Tuning an antibody against a DUF4286 family protein

The starting design is an antibody Fv modelled against a helix and the following loop of a DUF4286 family protein from Alphaproteobacteria.

Target sequence: MAEYKLLVLSNPVDGQDEEFNHWYDTVHLPDVLAVDGVVGAERFRLLSGDRWRYLAIYSLECDDPASVEAELMARAGTERMQMSAAFNLSDFFMGSAQSLAPYRPA

Starting design: VH: EVKLVESGGGLVQPGGSLSLSCAASGFDFSKYIMTWVRQPPGKALEWLALILQYKGYVTTEYSASVKGRFTISRDNSQSILYLQMNALRAEDSATYYCTRGEPGLRPLDYWGQGTTLTVSS VL: DIQMTQSPASLSVSVGETVTITCRATKNVRRAVAWYQQKQGRSPQLLVYAASTLADGVPSRFSGSGSGTQFSLRINSLQSEDFGNYYCQHYSEKQSTFGGGTKLEIK

All structures and outcomes here are computed, and none has been confirmed by experiment. Numbering runs sequentially along each chain. Antibody residues are marked heavy or light, and all others belong to the target.

In CDR-H2, heavy L52, Y54, K55 and Y57 lie along the target helix from A66 to A74. In CDR-H3, heavy R106 hydrogen-bonds to the backbone where that helix ends. Light R30 and S92 meet the loop at target E79. Each variant is made from the best design so far, called the parent, and compared with it.

Together, heavy Y57F and heavy R106T are predicted to reduce affinity sharply. In the parent, the tyrosine hydrogen-bonds to target D64, and the arginine to the backbone of A74 and A76. Phenylalanine lacks the hydroxyl and threonine the reach, which may explain the loss, but the variant cannot be placed reliably on the target.

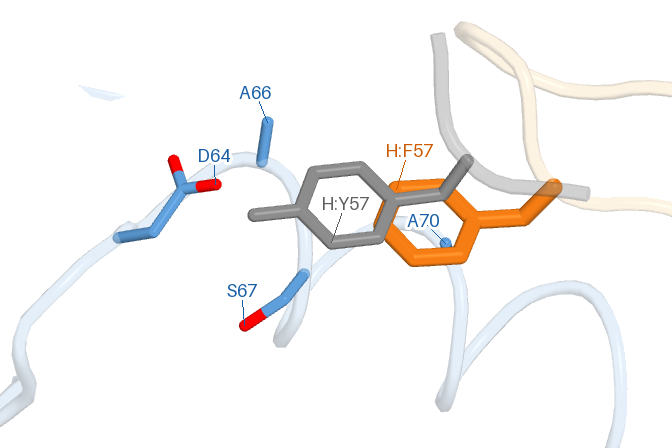
Heavy Y57F near target D64, A66, S67 and A70, with the old side chain gray, the new one orange and the target blue. The close-ups each come from a single predicted structure, whose polar contacts are dashed; the text goes by what most predictions agree on, which may be fewer bonds.

With heavy K55L, heavy G104L and light R31N in place, the antibody is expected to bind better. Heavy L104 packs against target M73, A76, M83, L89 and F92, where glycine offered almost nothing, and forms a backbone hydrogen bond with G77. Light N31 gains a hydrogen bond to Q82, while heavy L55 trades a salt bridge with E69 for packing. Covering the hydrophobic patch probably helps, though no substitution can be credited alone. This variant becomes the parent.

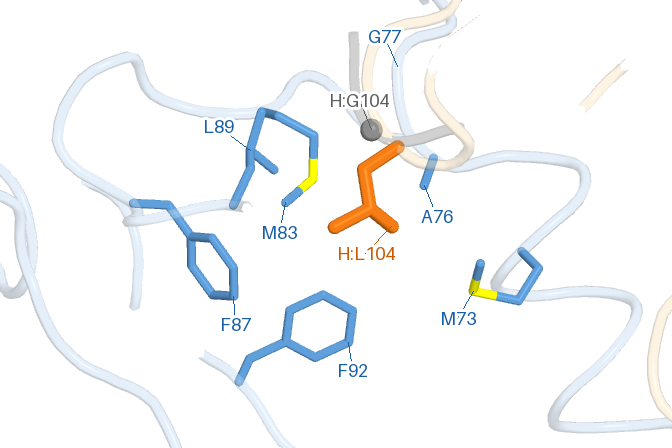
Heavy G104L among target M73, A76, M83, L89 and F92.

As I read the prediction, heavy R106L is a loss for binding. Arginine donates hydrogen bonds to the backbone of target A74 and A76, whereas leucine only grazes the loop. The end of a helix exposes carbonyl oxygens, which likely suit a positive donor better than a hydrocarbon.

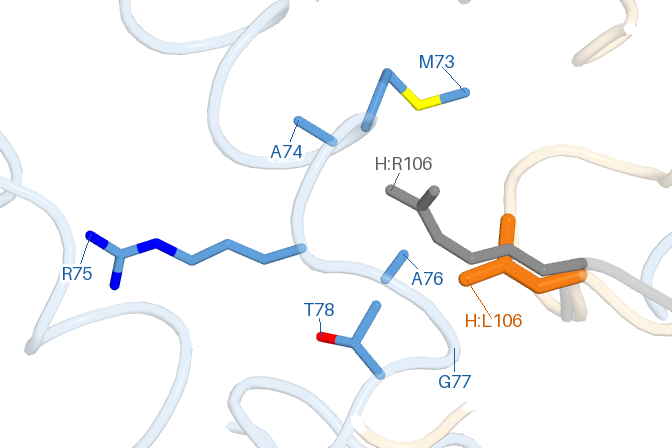
Heavy R106L beside the target stretch from M73 to T78.

For the variant with heavy Y54Q, heavy L55R and light R30Y, modelled affinity falls far below the parent's. Heavy R55 gains a salt bridge with target E69 and a hydrogen bond to the M94 backbone. However, heavy Q54 loses the packing on M94, and light Y30 loses the bond to the E79 backbone. New polar contacts do not guarantee a net gain.

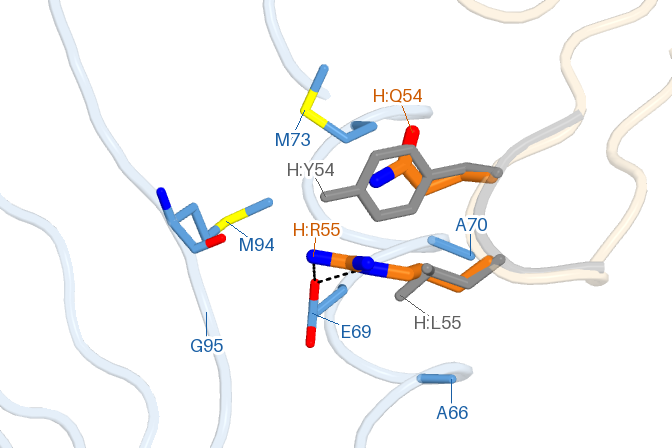
Heavy Y54Q and L55R with target A66, E69, M73 and M94.

The light S92T substitution is predicted to enhance affinity, and it is carried forward. Serine's backbone hydrogen bond with target E79 gives way to packing on that residue. Nearby, light R30 shifts its packing from Q82 to E79, and light A32 meets T78. The extra methyl group may seat the light chain more snugly against the loop.

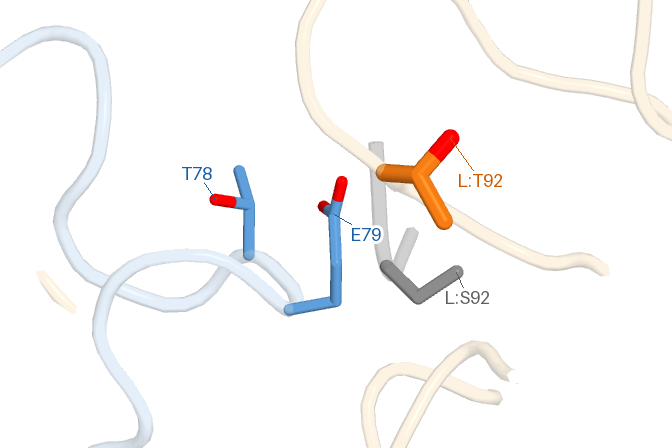
Light S92T next to target T78 and E79.

With heavy L52R in place, expected binding is about the same, so the parent stays. Arginine keeps leucine's packing on target M73 and A74 and adds a hydrogen bond to the M73 backbone. Small packing losses elsewhere, or the cost of partly burying a charge, may cancel the benefit.

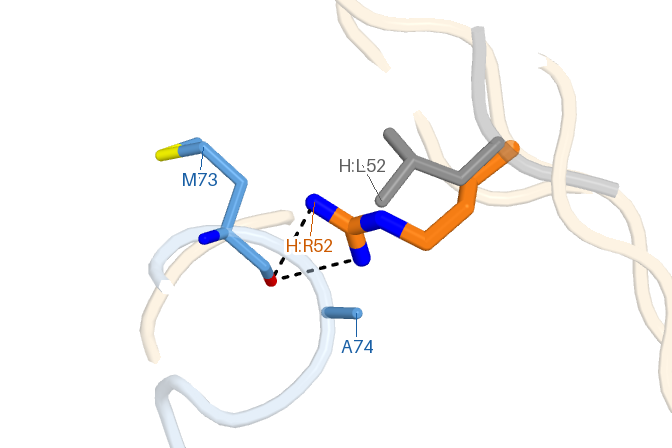
Heavy L52R against target M73 and A74.

Pairing heavy L104Y with light R30Y amounts to a large loss in predicted binding. Heavy Y104 keeps the same partners as leucine. Light Y30, however, gives up the salt bridge that arginine makes with target D31 in this parent, along with the bond to the E79 backbone. That points toward the light substitution, although crowding by the larger heavy residue cannot be excluded.

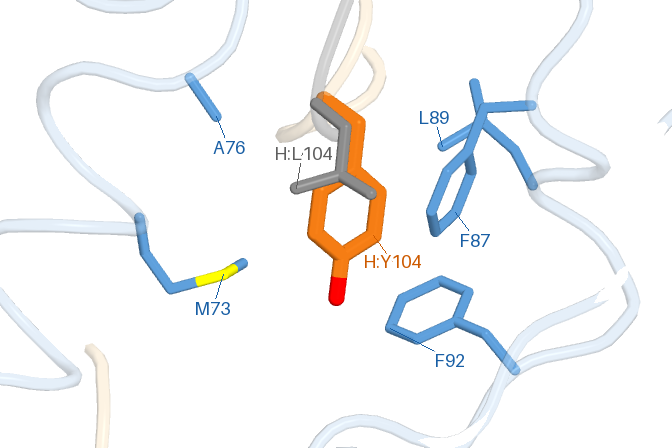
Heavy L104Y among target M73, A76, F87, L89 and F92.

In the variant with heavy Y54F, heavy Y57W and light Y91R, computed affinity drops steeply. Heavy F54 retains its packing, and heavy W57 still hydrogen-bonds to target D64, though it no longer packs there. Light R91 loses the tyrosine's close contact with G77. A ring may lie better against that glycine, but these modest changes do not fully explain so large a drop.

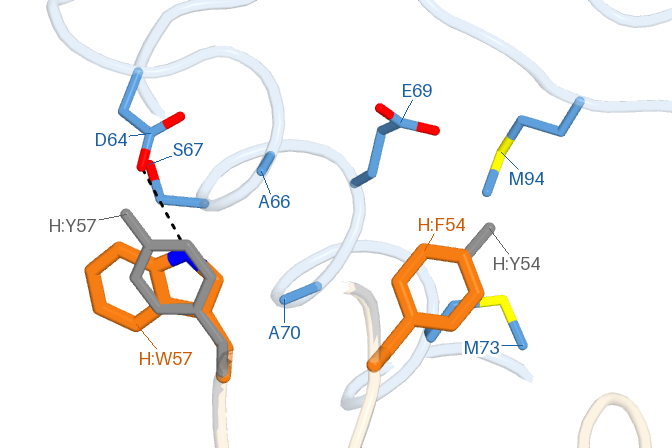
Heavy Y57W and Y54F along target D64, A66, A70, M73 and M94.

The heavy R106M and light T92L substitutions are predicted to weaken affinity greatly. Methionine cannot replace arginine's hydrogen bonds to target A74 and A76, and leucine loses threonine's packing on E79. The antibody shifts, and the bond between heavy L104 and target G77 disappears, as does the salt bridge from light R30. Local changes can thus unsettle both chains.

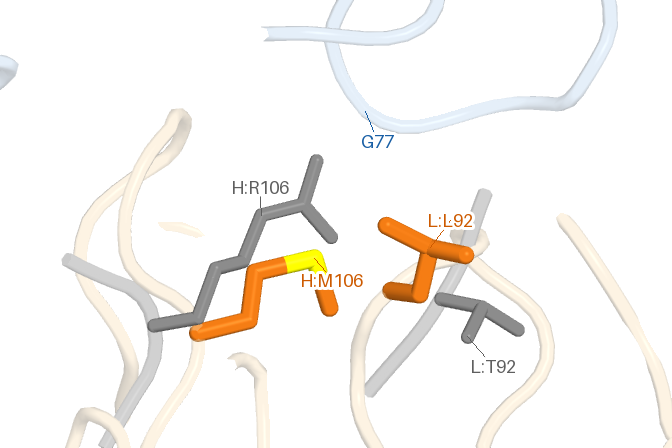
Heavy R106M and light T92L near target G77, with the parent overlaid on the new pose.

With heavy Y57N and light T92L in place, the antibody is expected to bind far worse. The parent's tyrosine spans target D64, A66, S67 and A70, probably too much surface for asparagine to cover, and its threonine rests on E79. No trustworthy arrangement emerges for this variant, so its contacts cannot show which change matters more.

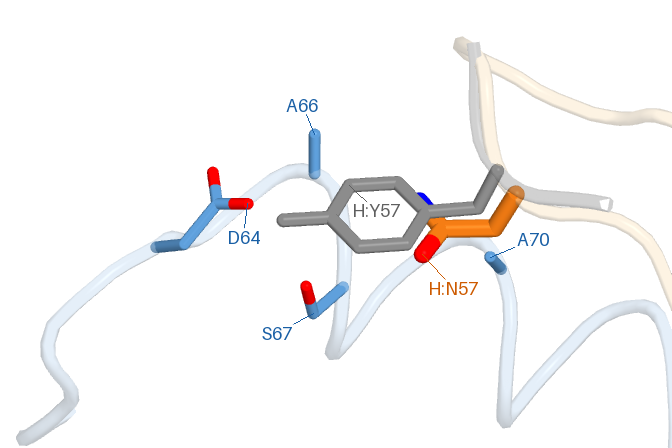
Heavy Y57N near target D64, A66, S67 and A70.

On its own, heavy R106G reads as a loss for predicted binding. Glycine has no side chain to bond with target A74 and A76, and it makes no lasting contact. The antibody again moves, and heavy L104 loses its bond to G77. As with the leucine variant, this suggests that the arginine anchors CDR-H3.

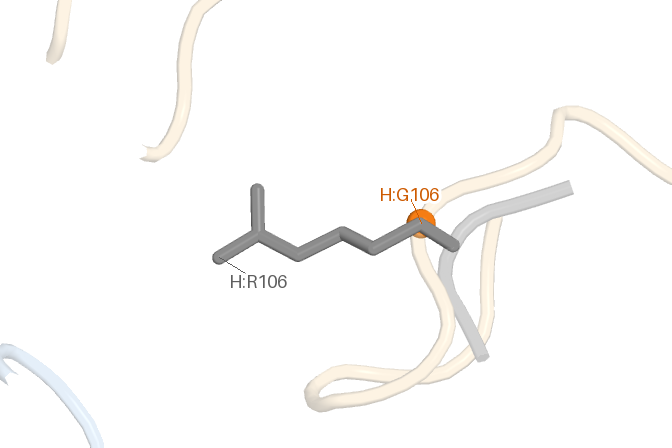
Heavy R106G with the parent overlaid on the new pose and no target residue near enough to draw.

For the variant with light R30G and light Y91L, modelled affinity decreases. Glycine forfeits the salt bridge with target D31 and the contacts with E79, while leucine only brushes G77, where tyrosine packed. Either could loosen the light chain's hold on the loop.

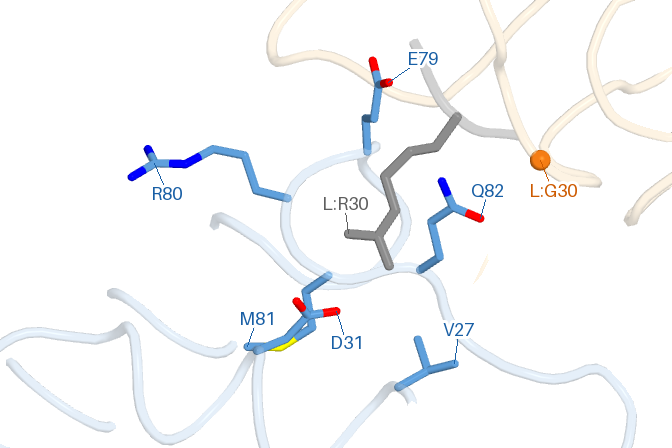
Light R30G with target D31, E79 and Q82.

The light Y91H and light E93Y substitutions are predicted to improve affinity, and both enter the parent. Histidine turns packing on target G77 into a hydrogen bond with its backbone. The old glutamate had a salt bridge with R80 but sat near the like-charged E71. Light Y93 instead hydrogen-bonds to E71 and lies against E71, A74, R75 and R80. Less repulsion, broader packing and the new bonds may all contribute.

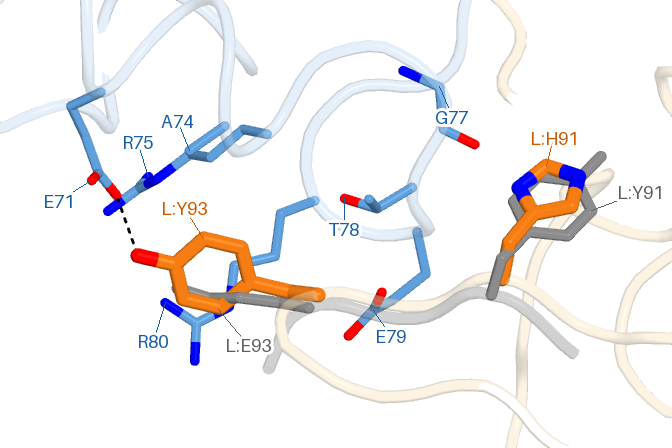
Light E93Y and Y91H with target E71, A74, R75, G77 and R80.

With heavy Y54L, heavy L55N and light R30W in place, expected binding is much weaker. Heavy L54 keeps only target M73 among the tyrosine's partners, and heavy N55 loses E69. Light W30 packs on E79 and Q82 but lacks arginine's salt bridge and hydrogen bond. The interface appears to thin at the helix and the loop at once.

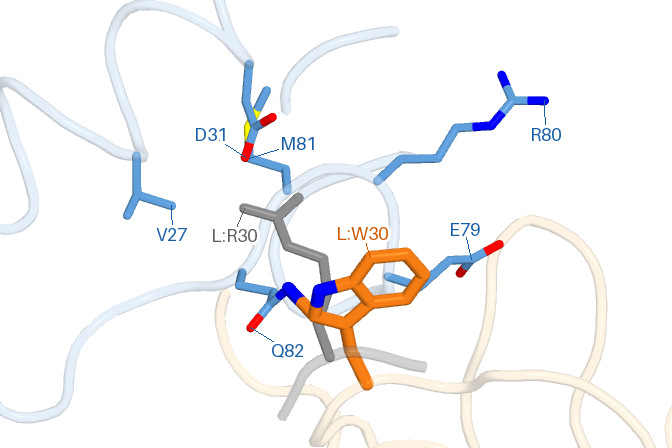
Light R30W with target D31, E79 and Q82.

I read heavy Y54F with light Y93L as a loss for modelled binding. Phenylalanine preserves the packing on the heavy side. Light L93 keeps target R75 and R80 but loses E71 and A74, and light H91 loses its bond to G77. Since leucine is also uncharged, light Y93 probably offers more than relief from repulsion, though the heavy substitution may share the cost.

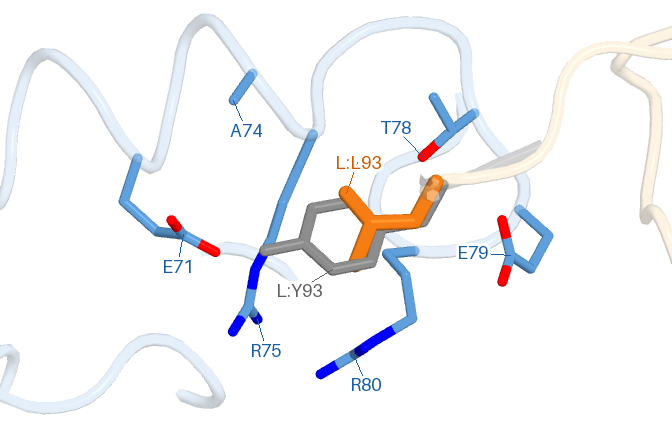
Light Y93L beside target E71, A74, R75 and R80.

In the variant with heavy R106H and light R30N, computed affinity is far lower than the parent's. Histidine keeps the hydrogen bond to the target A76 backbone but not those to M73 and A74. Asparagine keeps the bond to E79 but loses the D31 salt bridge. Shorter polar side chains seem to do only part of arginine's job.

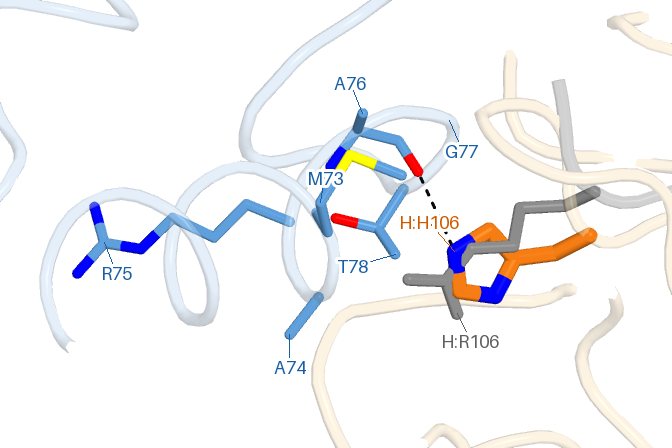
Heavy R106H beside the target stretch from M73 to T78.

The heavy L55A and heavy L104S substitutions are predicted to cut affinity severely. Alanine no longer reaches target A66 and E69. Serine loses the packing on M73 and F92 and the backbone bond with G77, and merely skims F87 and L89. Both changes remove nonpolar bulk, which likely leaves these surfaces poorly covered.

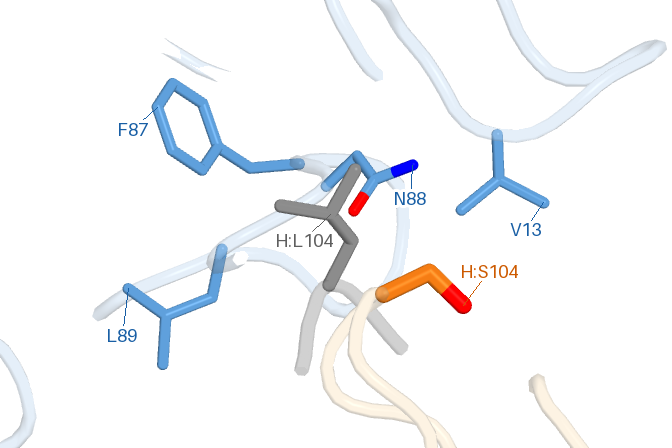
Heavy L104S near target V13, F87, N88 and L89, with the parent overlaid on the new pose.

With heavy Y54E, heavy L55R and light T92S in place, the antibody is expected to bind about as well as the parent, which is retained. Heavy E54 loses target M94 and brings a like charge near E69, while light S92 loses its packing on E79. Heavy R55 may compensate through a salt bridge with E69 and a bond to the M94 backbone.

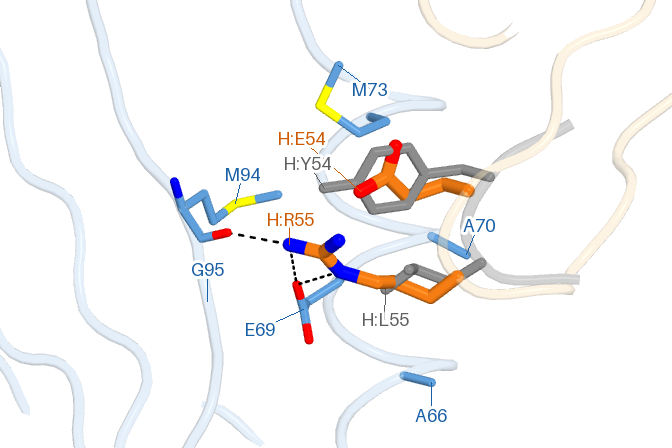
Heavy Y54E and L55R with target A66, E69, M73 and M94.

The best design overall carries heavy K55L and G104L with light R31N, Y91H, S92T and E93Y. It is predicted to bind far better than the starting design, and its interface is modelled with confidence.

Final design: VH: EVKLVESGGGLVQPGGSLSLSCAASGFDFSKYIMTWVRQPPGKALEWLALILQYLGYVTTEYSASVKGRFTISRDNSQSILYLQMNALRAEDSATYYCTRGEPLLRPLDYWGQGTTLTVSS VL: DIQMTQSPASLSVSVGETVTITCRATKNVRNAVAWYQQKQGRSPQLLVYAASTLADGVPSRFSGSGSGTQFSLRINSLQSEDFGNYYCQHHTYKQSTFGGGTKLEIK

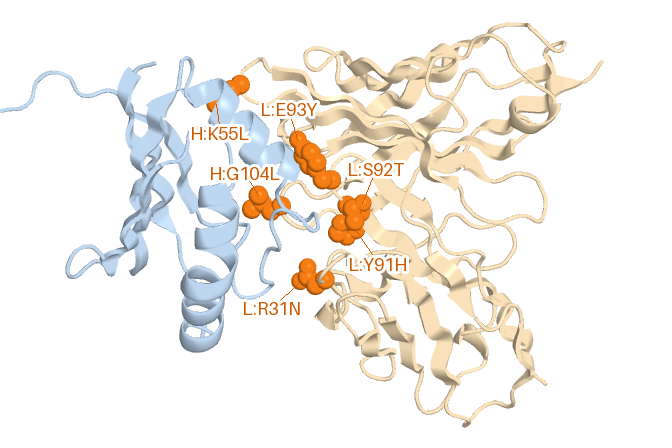
The final complex, with the target pale blue, the antibody pale orange and the side chains that differ from the start as orange spheres.

Against this target, the predictions favor long, positive hydrogen-bond donors at two sites: heavy R106 for the backbone of target M73, A74 and A76, and light R30 for D31 and E79. Every variant replacing either fares worse, although only heavy R106 is tested alone. They also favor leucine at heavy 104 for the hydrophobic patch of M73, F87, L89 and F92, and tyrosine at heavy 57 for D64 and the adjoining helix. Heavy 52 accepts leucine or arginine, and heavy 54 and 55 can accommodate a charged pair in place of tyrosine and leucine.

Around the target loop, the favored set is light N31 at Q82, light H91 at the G77 backbone, a compact light T92 at E79, and an aromatic hydrogen-bonder, light Y93, between E71 and R80. The predictions argue against shortening or neutralizing the anchoring arginines and, less directly, against an acid beside target E71, a small polar residue at the hydrophobic patch, or leucine at light 91, 92 or 93.